Engineering a nanobody against a Streptosporangiales crystallin domain protein

A tyrosine in a surface loop marks the modeled nanobody site on this target, a Streptomyces killer toxin-like beta/gamma crystallin domain-containing protein from Streptosporangiales. Every complex described here is a computed model, and every outcome is a prediction drawn from such models rather than a measurement.

Target sequence: MALAAGAVVGVTTTANAAGTSPSTWGCYAQWWDTAFAGKCSKATQAIWPVYLYGDCAFELDLELGSYSLPKGYSGTFASSECTISVNQAYLLFS

Starting nanobody: QVQLVESGGGLVQVGGSLRLSCVVSGSVSSDSNIGWYRQAPGKRREMVADIDGDGIALYAGSVKGRFTISRDNAKKTSYLQMNNVKPEDTGVYYCRLDWSSSYWGQGTQVTVSS

The predicted pose of the binder on its target:
Amino acid sequence: MALAAGAVVGVTTTANAAGTSPSTWGCYAQWWDTAFAGKCSKATQAIWPVYLYGDCAFELDLELGSYSLPKGYSGTFASSECTISVNQAYLLFS
Amino acid sequence: QVQLVESGGGLVQVGGSLRLSCVVSGSVSSDSNIGWYRQAPGKRREMVADIDGDGIALYAGSVKGRFTISRDNAKKTSYLQMNNVKPEDTGVYYCRLDWSSSYWGQGTQVTVSS
């Protein structure tokens, strides 16, 4: 059975990221050639709302969210892909 | 060999409740995150909820206060309790295990009718 079409986000992070945003309250954005993700490493406080933005080359930016992040959370809470490439990714908090 | 099987989907009335289950088989770490995602026709697959190895849960804003994710590590199972369901909750619900790589179930259909 084929998996649903879409971004191969969260498959692995075996490749080094092309970029990583500054961490705020333990959460940050990370991006590769065509993929980007929002992640937390033990969030230092509850955060609501959180949005993940991907600045895609030659197309409109992608916005994912909102997310309600609890204090202490670790994981990838959002991910997607750009069609051509990712220029950068970042989080917005409200 | 890691496999995920979702169950509990079906038809539910607007405002009703439904409980989904995701059973994980194979050797996996209890530190792995288990997440629930959904996909409606013509839309991107989106995260609904995720629970980390310490039991700390994250929710999409669209389901905050209505859905509850939990896990039972002894049974290798995650549950998604869906309360006060809305028409926009209709879709195929997938569980995901985020370990050395992402593993996905085959999905279970939830249809919210008025």
């Amino acid at each position: 059975m084929a998996l649903a079409a879409g971004a191969v986000v969260g498959v692995t992070t075996t490749a080094n990221a092309a970029g990583t945003s500054p961490s705020t309250w333990g959460c940050y954005a990370q991006w590769w050639d065509t993929a980007f993700a929002g992640k937390c490493s033990k969030a230092t406080q509850a955060i609501w709302p959180v949005y993940l933005y991907g600045d895609c080359a030659f197309e409109l930016d992608l916005e994912l969210g909102s997310y309600s992040l609890p204090k202490g959370y670790s994981g990838t809470f959002a991910s997607s892909e750009c069609t051509i490439s990712v220029n950068q990714a970042y989080l917005l908090f409200s | 060999q890691v496999q995920l099987v979702e169950s509990g989907g079906g038809l539910v009335q607007v405002g009703g409740s439904l409980r989904l289950s995701c059973v994980v088989s194979g050797s996996v770490s209890s530190d792995s995150n288990i997440g629930w995602y959904r996909q409606a026709p013509g839309k991107r697959r989106e995260m609904v909820a995720d629970i980390d190895g310490d039991g700390i849960a994250l929710y999409a804003g669209s389901v905050k206060g209505r859905f509850t994710i939990s896990r039972d590590n002894a049974k290798k199972t995650s549950y998604l309790q869906m309360n006060n369901v809305k028409p926009e909750d209709t879709g195929v619900y997938y569980c995901r295990l985020d370990w050395s790589s992402s593993y996905w179930g085959q999905g279970t259909q939830v249809t919210v009718s008025s």

Numbering is sequential along each chain and follows no antibody scheme. Residues belong to the binder unless marked as the target's. The tyrosine, target Tyr73, meets CDR2, with neighboring framework residues extending the interface. Each variant is made from and compared with the working design, the best so far, which is initially the starting nanobody.

Variant 1. Asp50Phe replaces a CDR2 aspartate that lies against target Tyr73 and hydrogen-bonds to it. Predicted affinity is far lower. No reliable pose emerges, plausibly because the phenyl ring adds bulk and cannot form the hydrogen bond.

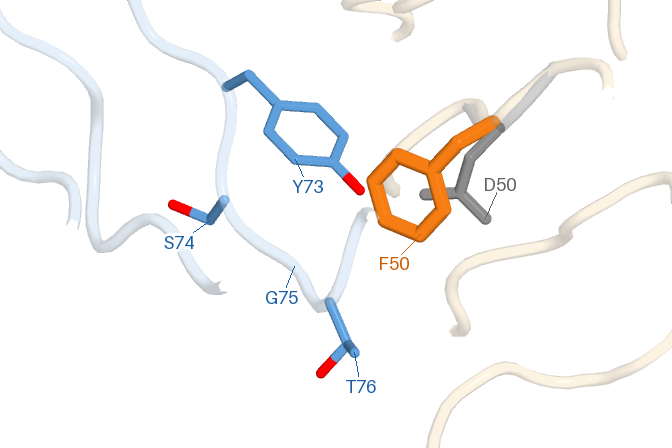
Asp50Phe is overlaid on the earlier pose, with the old side chain gray, the new one orange and target Tyr73 through Thr76 blue. Throughout, dashed lines are the polar contacts of just the one model drawn; some don't hold up in repeat predictions, and the text doesn't count them.

Variant 2. Ala57Ile enlarges a CDR2 residue that only grazes target Pro70. The result is a large predicted loss. Isoleucine gains no contact, and the binder shifts, losing the backbone hydrogen bonds from Tyr59 and Gly61 to target Ser68 and Ser66, along with Lys64's packing against target Trp48. The branched side chain may disturb this stretch of backbone.

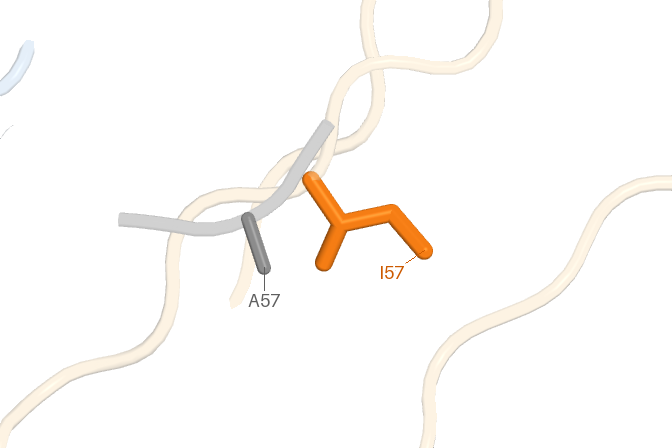
The Ala57Ile replacement is seen close up.

Variant 3. Leu58Trp alters a CDR2 leucine nestled among target Leu69, Tyr73 and Phe77. This variant is far inferior by the score. It cannot be placed with confidence, suggesting that the rigid indole is too large for this hydrophobic patch.

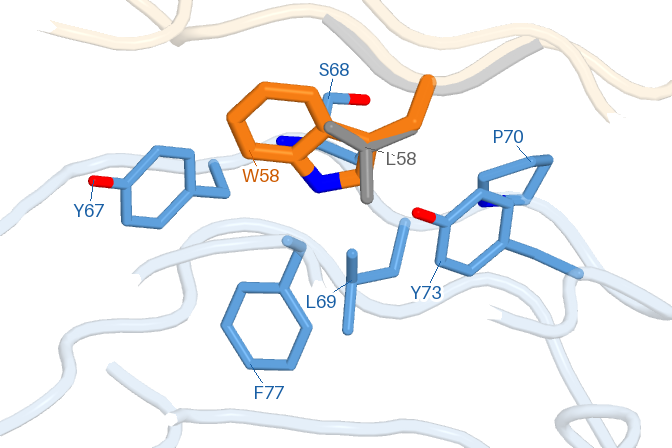
Leu58Trp is overlaid on the earlier pose beside target Leu69, Tyr73 and Phe77.

Variant 4. Asp52Asn neutralizes a CDR2 side chain that hydrogen-bonds to the backbone of target Ser74. Predicted affinity is much lower, and the pose becomes uncertain. Since the size hardly changes, the likely requirement is the carboxylate, a stronger hydrogen-bond acceptor than an amide.

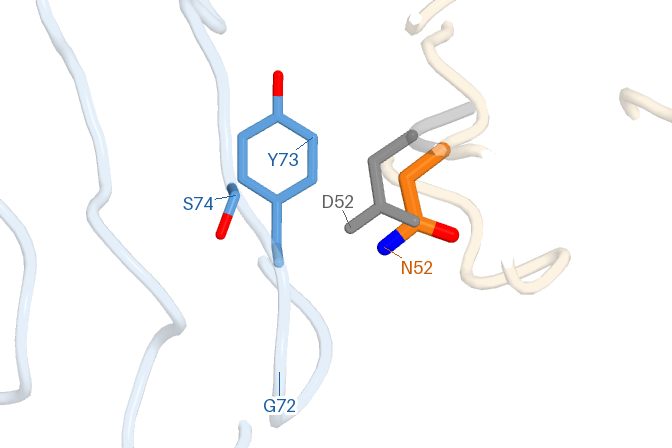
Asp52Asn appears with target Gly72, Tyr73 and Ser74.

Variant 5. Tyr59Met + Arg96Gln + Ser102Leu spans two loops. In CDR2, Tyr59 pairs its backbone with that of target Ser68. In CDR3, Arg96 brushes target Val9, Gly10 and Thr76, while Ser102 hydrogen-bonds to the backbone of target Gly10. A predicted loss follows. Met59 keeps the backbone bond, but neither new CDR3 residue holds a contact, which may explain the decline, although no replacement is isolated.

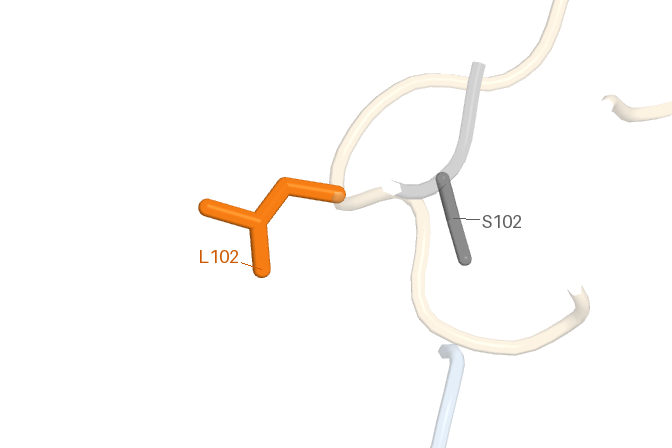
Ser102Leu is shown with the old binder overlaid on the new pose.

Variant 6. Ser100Glu puts a longer, charged side chain at a CDR3 position that lightly touches target Thr12. Predicted affinity is higher, and this becomes the working design. Glu100 forms a salt bridge with target Lys39, and in the shifted pose Asp52 rests against target Tyr73 and Trp99 against target Trp32 and Ala37. The charge pair and the added packing probably both contribute.

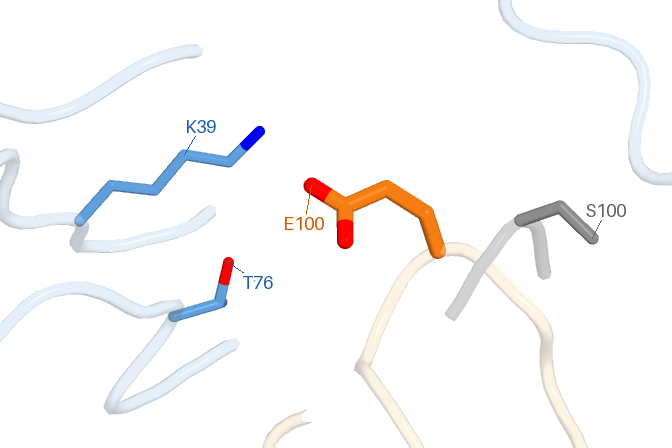
Ser100Glu appears with target Lys39 and Thr76, the old binder overlaid on the new pose.

Variant 7. Asp52Asn + Glu100Gly + Ser101Asp changes the aspartate at target Tyr73 and Ser74, the glutamate paired with target Lys39, and a CDR3 serine with no stable partner. The predicted loss is large. Asn52 still meets target Tyr73 but lacks the hydrogen bond, and neither Gly100 nor Asp101 engages the target. The binder moves and Trp99 loses its packing. Given variant 4, Asp52Asn alone could account for the result.

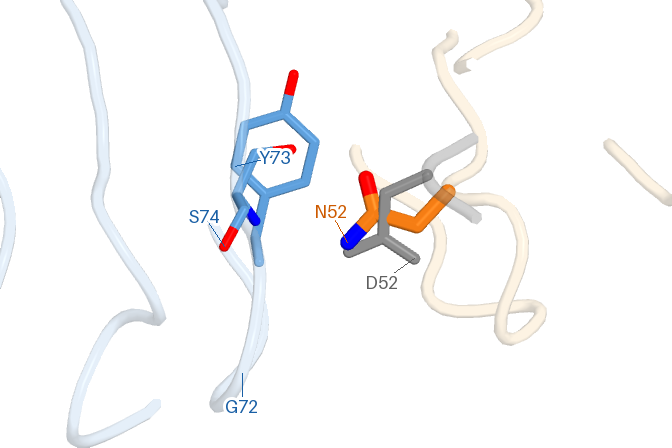
Asp52Asn is drawn beside target Gly72, Tyr73 and Ser74.

Variant 8. Asp31Glu lengthens a CDR1 residue that has no lasting contact with the target. Predicted affinity is essentially unchanged, so the working design keeps Asp31. Glutamate also finds no partner, as might be expected of a conservative replacement outside the interface.

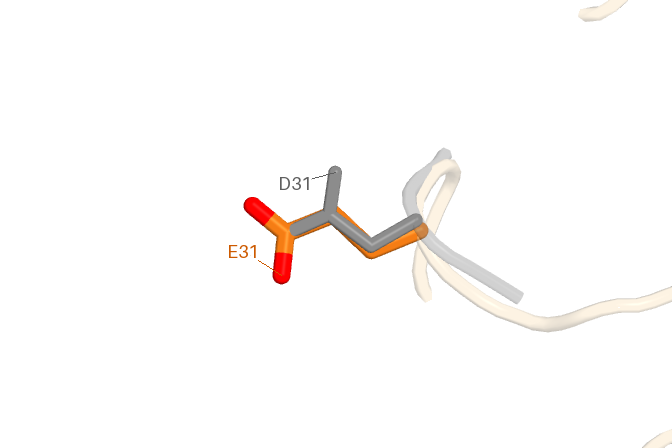
The Asp31Glu replacement is seen close up.

Variant 9. Asn33Ser + Leu58Gly + Ser102Glu involves all three CDRs. Asn33 in CDR1 hydrogen-bonds to the backbone of target Ser74, Leu58 occupies the hydrophobic patch, and Ser102 now only skims target Thr12. By the score, the variant is far inferior. Ser33 and Glu102 make no stable contacts, and Gly58 scarcely reaches the patch. A shift brings framework Arg44 onto target Leu62 but separates Asp52 from target Tyr73 and Trp99 from target Lys39. The emptied patch and the missing hydrogen bond are both plausible causes.

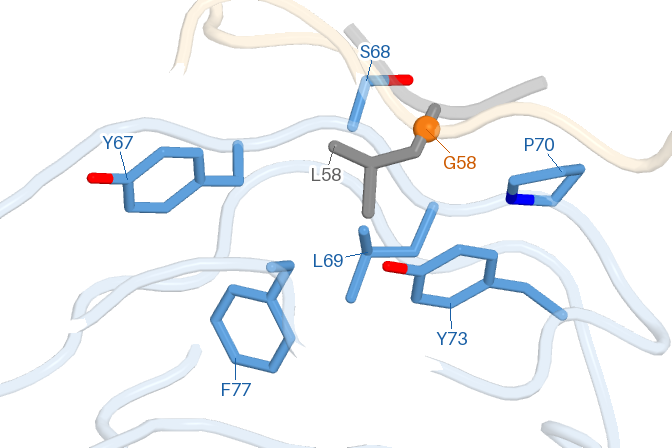
Leu58Gly appears with target Tyr67, Leu69, Tyr73 and Phe77.

Variant 10. Asp52Tyr places an aromatic ring where aspartate touches target Tyr73 and bonds to the backbone of target Ser74. Predicted affinity is far lower. Tyr52 only grazes that serine, and the displaced binder loses Trp99's packing. As with asparagine, the missing carboxylate is a likely cause.

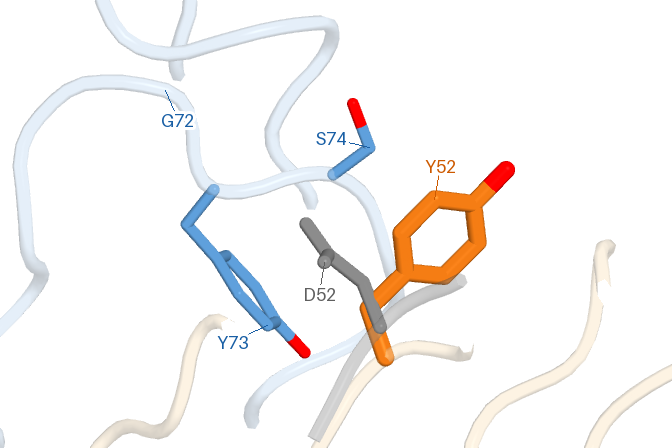
Asp52Tyr is shown near target Gly72, Tyr73 and Ser74.

Variant 11. Asn33Lys + Asp52Asn + Ser102Phe replaces both residues that bond to the backbone of target Ser74, plus the serine near target Thr12. A large predicted loss results. There is no dependable pose to interpret, though Asp52Asn may again be sufficient.

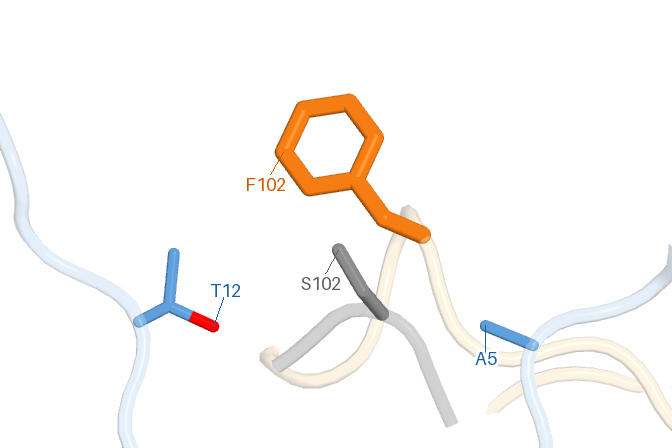
Ser102Phe is overlaid on the earlier pose near target Ala5 and Thr12.

Variant 12. Ser30Thr + Leu58Met + Asp98Glu alters the leucine against target Leu69, Tyr73 and Phe77, together with a CDR1 serine and a CDR3 aspartate that lack stable contacts. The variant is superior by the score and becomes the working design, retaining Glu100. Met58 keeps leucine's partners and adds target Tyr67. Glu98 lies against target Thr12 and hydrogen-bonds to both the backbone and side chain of target Thr76. Thr30 remains free, and Trp99 loses its packing as the pose shifts. The longer reach of Met58 and Glu98 probably helps, but their contributions cannot be separated.

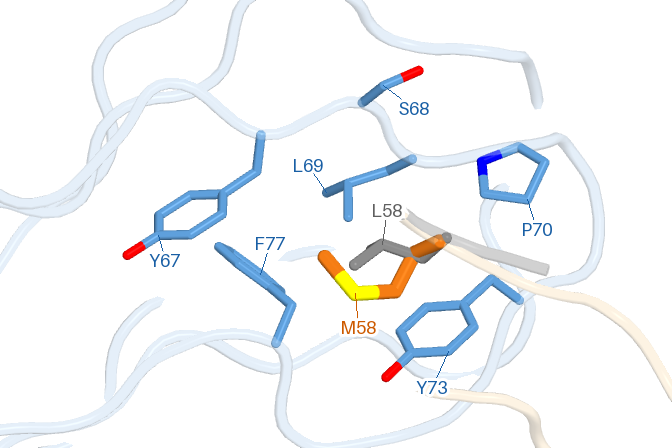
Leu58Met is drawn with target Tyr67, Leu69, Tyr73 and Phe77.

Variant 13. Asp50Tyr + Arg96Pro + Ser102Val changes the aspartate bonded to target Tyr73, an arginine grazing target Thr76, and a serine now without a partner. Predicted affinity is much lower, and no trustworthy pose is found. A ring at position 50 recalls variant 1, and proline may also distort the base of CDR3.

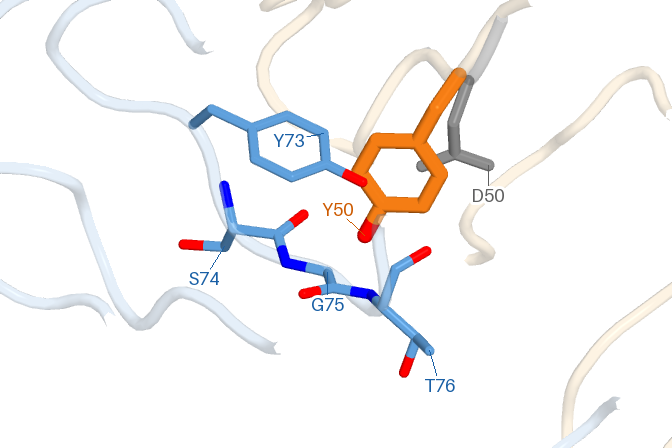
Asp50Tyr is overlaid on the earlier pose beside target Tyr73 through Thr76.

Variant 14. Ala57Trp introduces a large ring where alanine lightly touches target Pro70. The outcome is a predicted loss. Tryptophan makes the same marginal contact, while Lys64 gains a hydrogen bond to target Ser68, so the contacts do not explain the result.

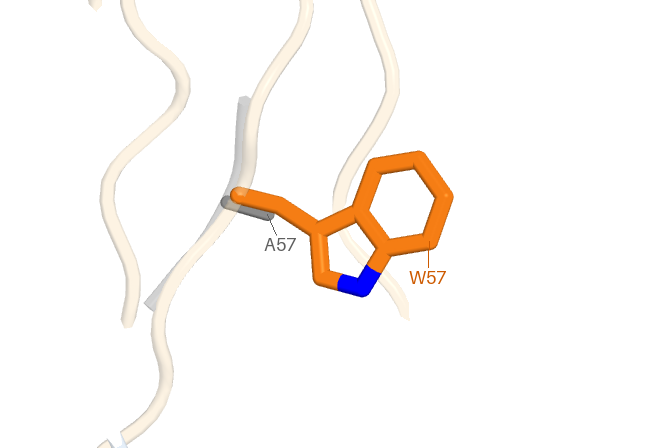
The Ala57Trp replacement is seen close up.

Variant 15. Asp50Thr + Arg96His + Ser102Val again replaces the hydrogen-bond partner of target Tyr73, the arginine near target Thr76, and the unengaged serine. It is far inferior by the score. Thr50 touches target Tyr73 without bonding to it, His96 holds no contact, and Val102 just brushes target Val11. The lost hydrogen bond fits every replacement tried at position 50, although it is not isolated here.

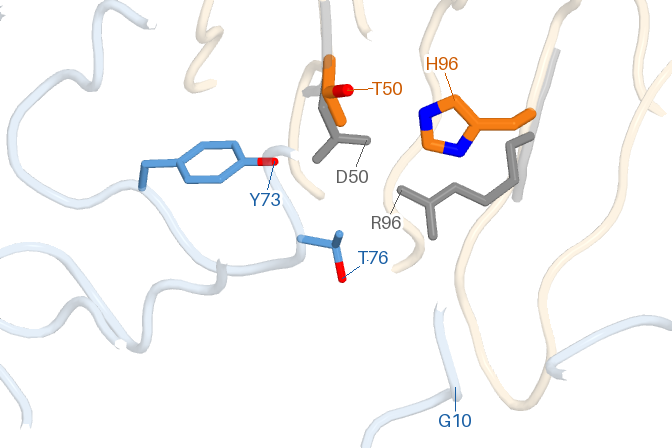
Asp50Thr + Arg96His appears with target Gly10, Tyr73 and Thr76.

Variant 16. Ser32Ala + Met58Leu + Glu100Gly restores leucine where methionine meets target Tyr67, Leu69, Tyr73 and Phe77. Ser32 in CDR1 has no stable contact, and in this working design neither does Glu100. Predicted affinity is far lower. Leu58 trades target Tyr67 for target Pro70, and Ala32 stays free. Yet the Gly100 backbone bonds to target Thr13, Lys64 bonds to target Ser68, and Glu98 adds packing against target Thr76. Losing methionine's reach or glutamate's charge may matter, but the contacts poorly explain so large a decline.

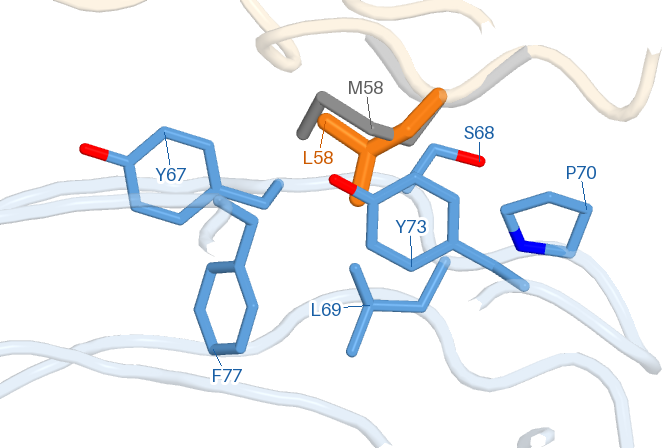
Met58Leu is shown with target Tyr67, Leu69, Pro70, Tyr73 and Phe77.

The best design overall is variant 12, which carries Ser30Thr + Leu58Met + Asp98Glu + Ser100Glu. Its predicted affinity is far higher than that of the starting nanobody, and its interface is modeled with confidence.

Final nanobody: QVQLVESGGGLVQVGGSLRLSCVVSGSVSTDSNIGWYRQAPGKRREMVADIDGDGIAMYAGSVKGRFTISRDNAKKTSYLQMNNVKPEDTGVYYCRLEWESSYWGQGTQVTVSS

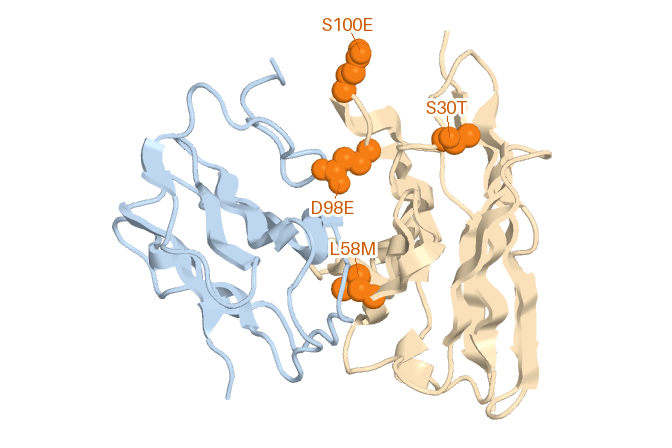
The final complex shows the target in pale blue and the binder in pale orange, with side chains that differ from the start as orange spheres.

The predictions favor a binder that meets target Tyr73 and Ser74 with short polar side chains: aspartates at 50 and 52 and, on weaker evidence, asparagine at 33. Beside them, Ile56 covers target Pro70, Gly72 and Tyr73, and a flexible hydrophobic residue at 58, methionine in the best design, fills the patch formed by target Tyr67, Leu69, Tyr73 and Phe77. Backbone bonds from Tyr59 and Gly61 and framework contacts from Arg44, Met47, Ala60 and Lys64 complete this surface.

In CDR3, the predictions favor glutamate at 100, although its salt bridge does not persist, and support a glutamate at 98 that reaches target Thr76. They argue against removing either CDR2 carboxylate, putting aromatic rings at 50, 52 or 58, stripping away the side chain at 58, or enlarging Ala57.